Nanobody variants against a DUF424 domain-containing protein

The target, a DUF424 domain-containing protein from the TACK group: MAGLALDDVWVKVHKQGKQVLVAICDADLLGKEIKHGDVTIRITERFYGGFLTDIEEALRLMEEATSANLIGTKIVEAAVKRGFIHREAVVEIASIPHAMMVKV

The starting nanobody: EVQLVESGGGLVKPGGSLRLSCAASGFTFSNYDLAWFRQAPGKEREFVSAIIGVGASSYADSVKGRFTISRDNAKNSLYLQMNSLRAEDTAVYYCAAQGNDPGDDDDPFLNVWGQGTLVTVSS

The predicted pose of the binder on its target:
Amino acid sequence: MAGLALDDVWVKVHKQGKQVLVAICDADLLGKEIKHGDVTIRITERFYGGFLTDIEEALRLMEEATSANLIGTKIVEAAVKRGFIHREAVVEIASIPHAMMVKV
Amino acid sequence: EVQLVESGGGLVKPGGSLRLSCAASGFTFSNYDLAWFRQAPGKEREFVSAIIGVGASSYADSVKGRFTISRDNAKNSLYLQMNSLRAEDTAVYYCAAQGNDPGDDDDPFLNVWGQGTLVTVSS
């Protein structure tokens, strides 16, 4: 889906027992590979490819989750601004920010 | 039979060094984002360091410049080199793995935590 609003993201909810992981990527990243040195990160539909929504809804789902996995400038910056992710925990891979959030 | 096991904790004087290890069994680290967290008594678990791939790492401000995270995928191991230790570094340290492209049936069950290893920094 080309041409969607810049604040669109893919969200997939993964559940096991009490754990709820929300995997979120910026809309334009799904299906891409990102290379950093010898490492290739694949932004796979199996992990991120649930449903398309906006950043505000994604953050609400993240607030309800026990953990999250975020990749992309838009979602990561939004999560930092809302205080869900400390900026110091953001890792950049080929200039694309990635972060994990884990609640105990 | 998915496990993470931390080791290397102990008692150390301020200014000293420790190296923590985390060994994985039942899964292969190369498909996982890895992190260290710590929990001091009576406090919430807090982020220490994360490593994505072989070279993309981040650190909490409180440990930056003193701690170094590394991974050895051939040994299925994660490390935290802790230098210039301070009393406030006293905590149980946990390694964690979070999948970002799960290959196994249980991969959506994606936060694997170790049992922790105690680090005490005391005179």

The site includes target strand residues Q16, L21, N69, V91, H98 and M100, and helical residues R46, F47, E88 and A89. All structures and binding outcomes here are computed, not measured. Numbering is sequential along each chain, without an antibody scheme. Every substitution is in the binder, and each design is compared with the baseline, the best so far.

1. N100 in CDR3 rests against target F47. What follows from N to F at position 100?

Prediction: Little changes, and the baseline stays. The ring touches target R46 as well as F47, but the extra contact brings no evident advantage.

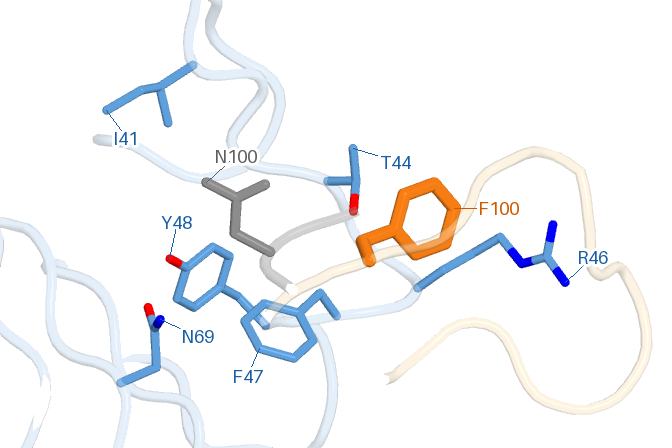
N to F at position 100, old side chain gray and new orange, with target residues including R46 and F47 in blue. Throughout, dashed lines are the polar contacts of just the one model drawn; the discussion ignores those that don't recur across predictions.

2. D107 in CDR3 has no lasting target contact. Does D to N at position 107 matter?

Prediction: The predicted effect is positive, and this design becomes the baseline. N107 also lacks a steady partner, but binder P108 and L110 gain backbone hydrogen bonds to target Q16. Removing a charge from this acidic loop may help it settle.

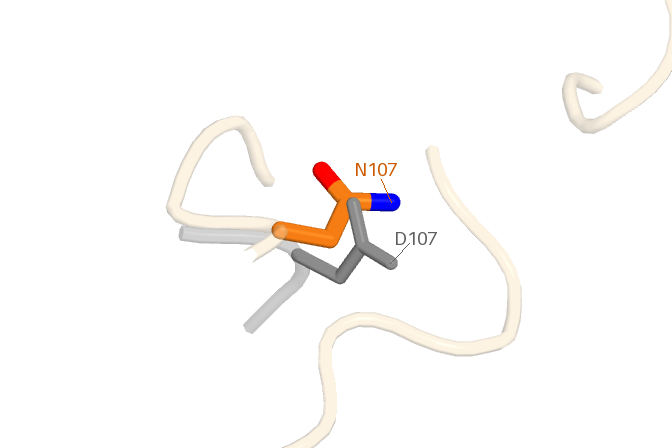
D to N at position 107, with no target residue near enough to draw.

3. D101 in CDR3 now forms a salt bridge with target R46. How does D to Y at position 101 fare?

Prediction: It gives a poorer predicted binder. Tyrosine meets target I41 instead, and binder P108 loses its bond to target Q16. The new packing probably cannot repay the lost charge pair.

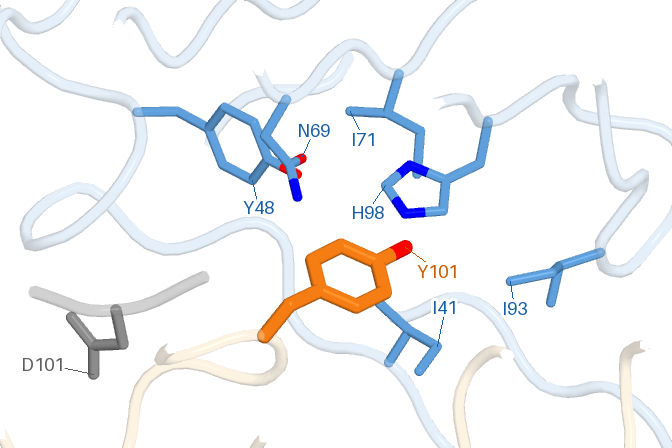
D to Y at position 101 near target I41 and Y48, with the old binder laid onto the new pose.

4. Q98 in CDR3 lies against target L21 and M100, hydrogen bonding to N69 and the A68 backbone. What does Q to L at position 98 do?

Prediction: The predicted effect is strongly negative, and no reliable pose emerges. Leucine's side chain cannot hydrogen bond, which suggests this spot needs a polar tip.

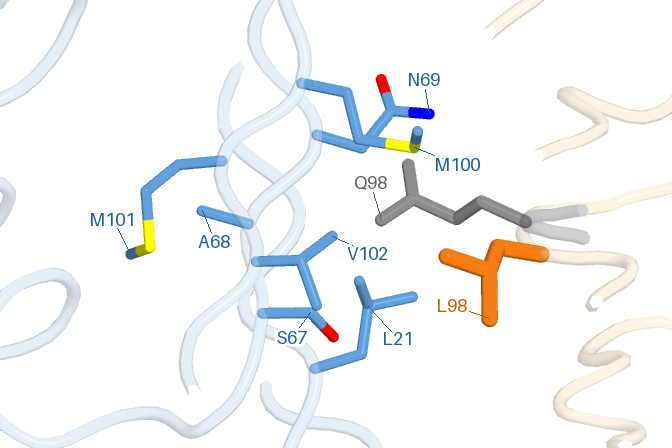
Q to L at position 98, among target L21, A68, N69 and M100.

5. D33 in CDR1 hydrogen bonds to target H98 and touches M100; L110 in CDR3 contacts target H14, K15, Q16, Q19 and L21. What about D to I at position 33 with L to Y at position 110?

Prediction: This is a far poorer predicted binder, with no dependable placement. A lost hydrogen bond, an oversized ring or both could be responsible.

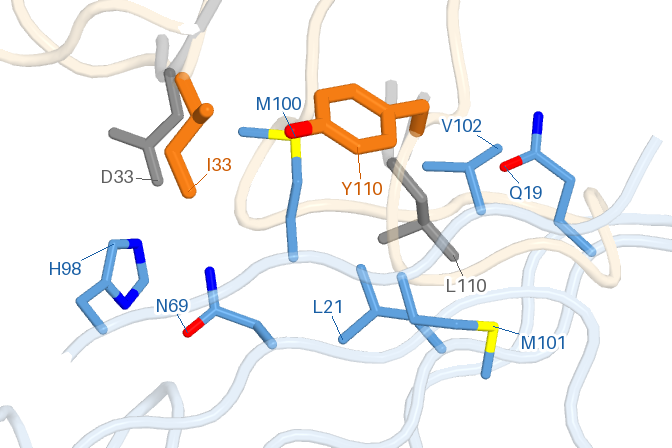
D to I at position 33 and L to Y at position 110, laid onto the earlier pose near target L21 and H98.

6. S58 in CDR2 hydrogen bonds to the target's E88 backbone and touches V91. How does S to I at position 58 compare?

Prediction: Its predicted effect is sharply negative, leaving the pose uncertain. Isoleucine removes the hydroxyl and adds branched bulk, probably too close to the target backbone.

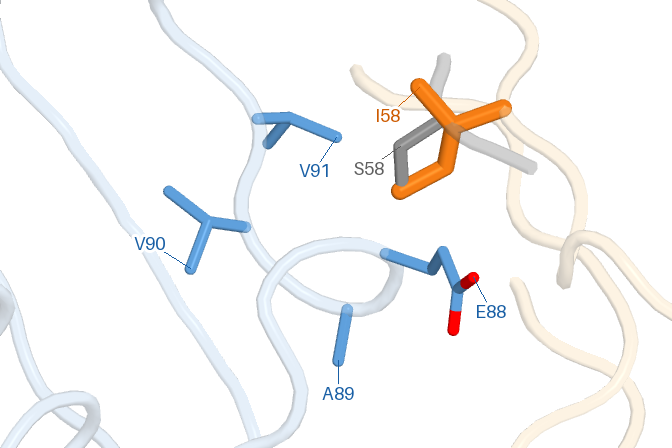
S to I at position 58, beside target E88, A89 and V91.

7. S57 in CDR2 grazes target V91, and G103 in CDR3 grazes target R46. What comes of S to V at position 57 with G to E at position 103?

Prediction: The pair makes a poorer predicted binder. V57 remains peripheral, while E103 forms a salt bridge with target R42. Binder Q98 and P108 each lose a hydrogen bond, so CDR3 may be displaced.

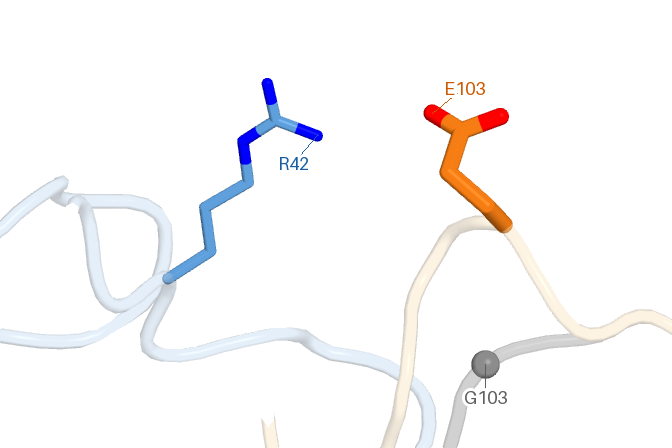
G to E at position 103 near target R42, with the old binder laid onto the new pose.

8. L34 in CDR1 scarcely reaches target M100, while L110 lies across the target's H14 to L21 segment. What happens with L to M at position 34 and L to N at position 110?

Prediction: A large negative effect is predicted, without a trustworthy pose. Polar asparagine plausibly fails to replace leucine's packing, though methionine may contribute.

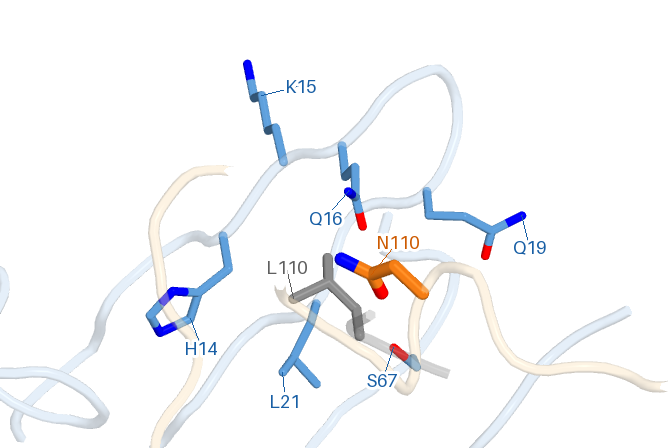
L to N at position 110, near target H14, Q16 and L21.

9. G53 in CDR2 has no steady partner, and F109 in CDR3 only brushes target Q16. What is the effect of G to T at position 53 with F to P at position 109?

Prediction: The design is a far better predicted binder and becomes the baseline. Neither residue gains contacts, but binder V54 reaches target H36 and I41, and binder A35 meets target M100. Binder Q98 gives up its bond to target N69. Both substitutions restrict backbone freedom, so either may help shape its loop.

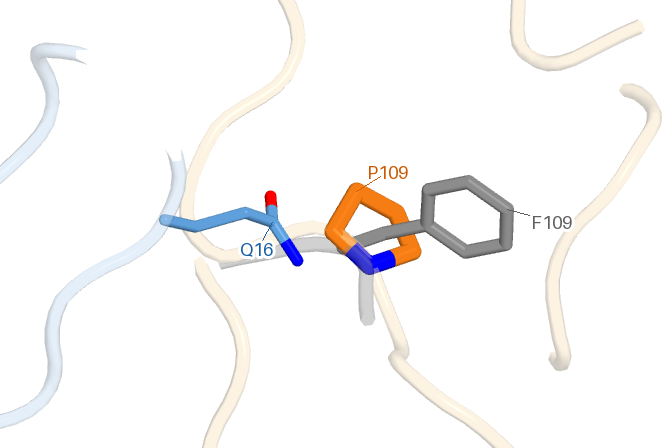
F to P at position 109, beside target Q16.

10. N100 now hydrogen bonds to target N69, and the G103 backbone to target R46. How do N to Q at position 100 and G to D at position 103 fare together?

Prediction: Their predicted effect is strongly negative. Q100 leans on target F47, and D103 forms a salt bridge with target R46. The longer amide may fit badly, or the loop may need glycine's flexibility.

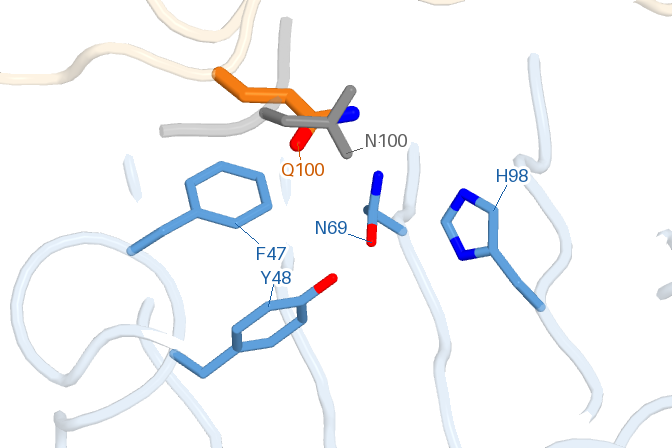
N to Q at position 100, near target F47, Y48 and N69.

11. I52 in CDR2 contacts target V91, I93 and H98; P102 in CDR3 contacts target R46 and F47. What about I to T at position 52 with P to F at position 102?

Prediction: A better predicted binder results, and both substitutions join the baseline. T52 retains target V91 and I93, and F102 meets target F47. Binder N100 gains a hydrogen bond to target Y48, while binder D101 loses its salt bridge. Aromatic packing may help, though neither substitution is tested alone.

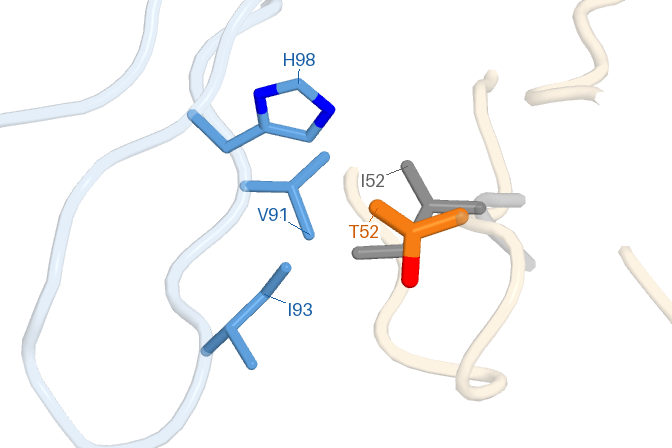
I to T at position 52, beside target V91, I93 and H98.

12. D101 now only skims target T44. What does D to Y at position 101 do in this setting?

Prediction: The predicted effect is about neutral, so the baseline stands. Tyrosine lies against target R42 and T44, while binder N100 loses its hydrogen bonds. Unlike in design 3, there is no salt bridge to sacrifice, which may explain the tolerance.

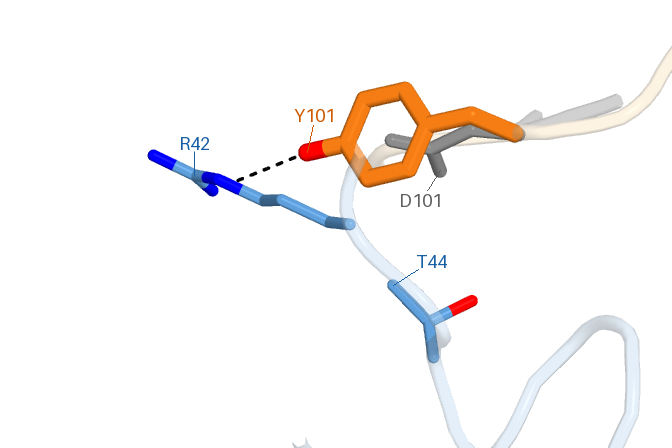
D to Y at position 101, beside target R42 and T44.

13. F102 sits against target F47, and D105 in CDR3 hardly touches target R46. What follows from F to D at position 102 with D to S at position 105?

Prediction: This is a much poorer predicted binder. Both new residues merely graze target R46, and binder N100 loses its hydrogen bonds. Losing the nonpolar contact with target F47 is a plausible cause.

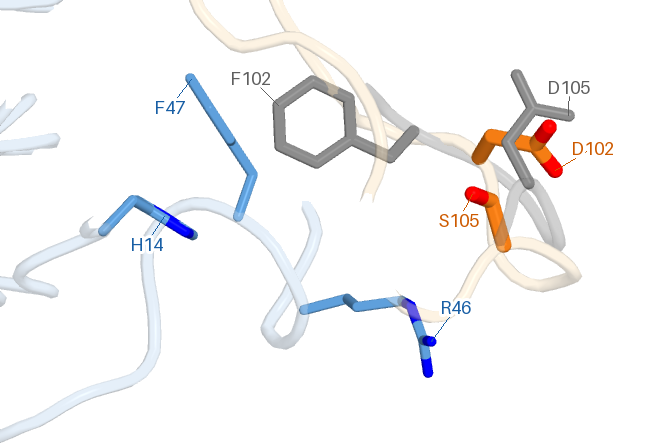
F to D at position 102 and D to S at position 105, with target H14, R46 and F47.

14. N100 hydrogen bonds to target Y48 and N69, while D101 skims target T44. How does N to S at position 100 with D to P at position 101 compare?

Prediction: The predicted effect is heavily negative. S100 finds no steady partner, although P101 contacts target F47, Y48 and N69 and makes a backbone hydrogen bond to target T44. Binder F102 leaves target F47 for I41, suggesting an unfavorable loop rearrangement.

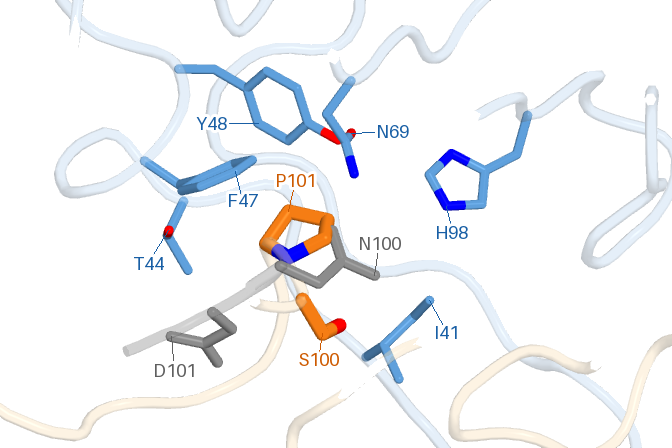
N to S at position 100 and D to P at position 101, near target T44, F47, Y48 and N69.

15. A35 in CDR1 rests on target M100. What does A to D at position 35 bring?

Prediction: It yields a far poorer predicted binder. D35 makes no lasting contact, and binder S58 loses its hold on target A89 and V91. A charge is probably costly beside the nonpolar methionine.

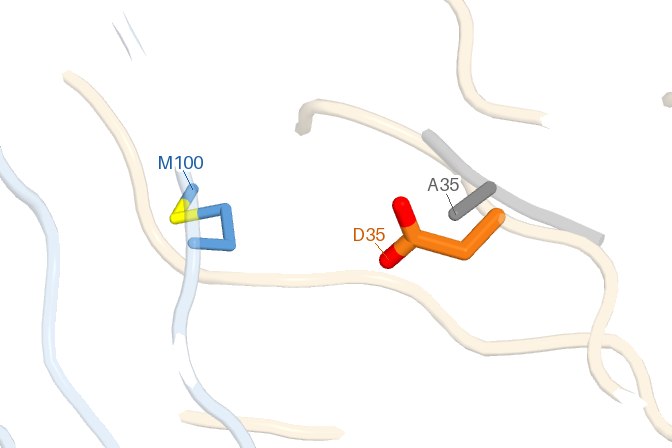
A to D at position 35, beside target M100.

16. Q98 touches target L21 and M100 and now hydrogen bonds to the target backbone at A68 and M101. What about Q to M at position 98?

Prediction: The predicted effect is negative. Methionine contacts target M100 and V102 but makes neither bond. As with leucine, packing alone seems unable to replace the amide.

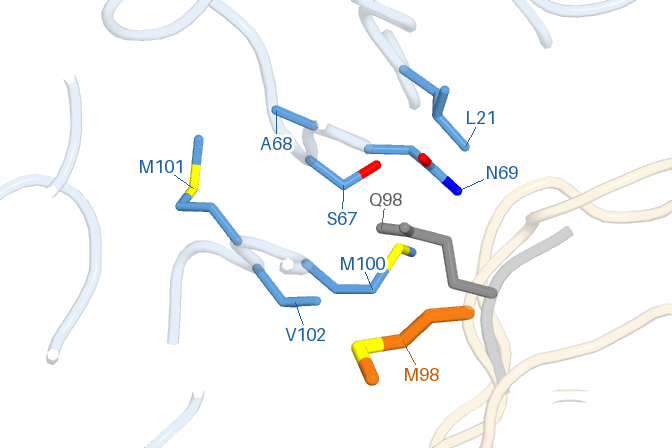
Q to M at position 98, among target A68, M100, M101 and V102.

17. L34 brushes target M100, and G99 in CDR3 lightly touches target L21, F47 and N69. What comes of L to M at position 34 with G to H at position 99?

Prediction: The result is a much poorer predicted binder. M34 stays marginal, H99 presses on target F47, and binder N100 loses its bond to target Y48. Histidine may crowd the loop, but M34, also present in design 8, cannot be cleared.

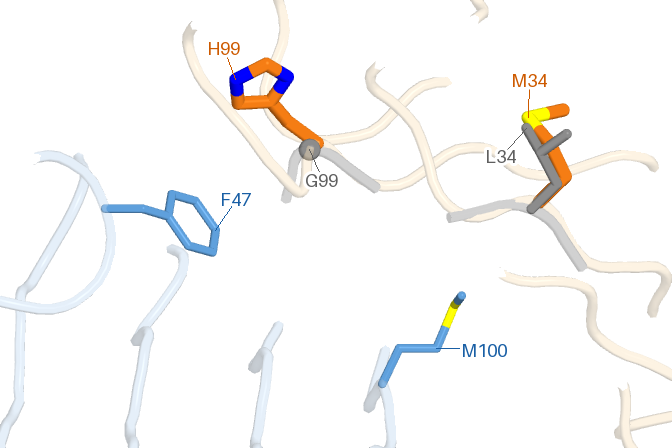
L to M at position 34 and G to H at position 99, with target F47 and M100.

The best overall is design 11, a far better predicted binder than the start, carrying T52, T53, F102, N107 and P109: EVQLVESGGGLVKPGGSLRLSCAASGFTFSNYDLAWFRQAPGKEREFVSAITTVGASSYADSVKGRFTISRDNAKNSLYLQMNSLRAEDTAVYYCAAQGNDFGDDDNPPLNVWGQGTLVTVSS

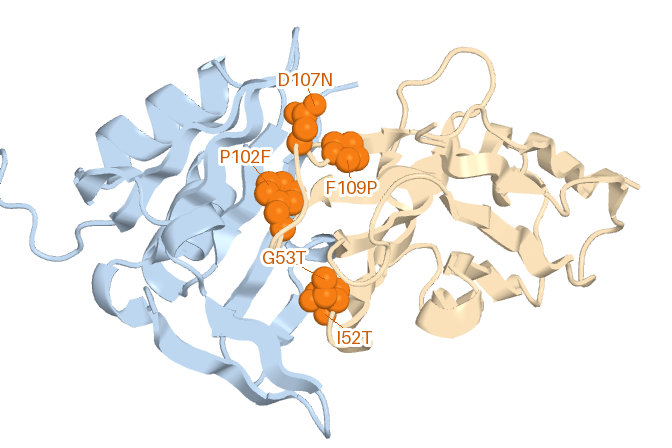
The final complex, target pale blue and binder pale orange, with side chains that differ from the start as orange spheres.

For this target, the predictions favor well-placed polar groups on the binder: Q98 for the target backbone at A68 and M101, a small hydroxyl at S58 for the target's A89 backbone, and neutral N107, which ultimately bonds to target Q16. Small, nonpolar A35 suits target M100.

Paired substitutions less directly support binder D33 at target H98, N100 at target Y48 and N69, nonpolar L110 along target H14 to L21, and a ring at 102 against target F47. Binder T52 and V54 cover the hydrophobic target residues V39, I41, V91 and I93, while binder T53 and P109 are favored together, perhaps for loop shape.

The predictions discourage charge at binder position 35, hydrophobic replacements at 58 and 98 and, more tentatively, larger residues in place of G99 or G103, even when a salt bridge is gained.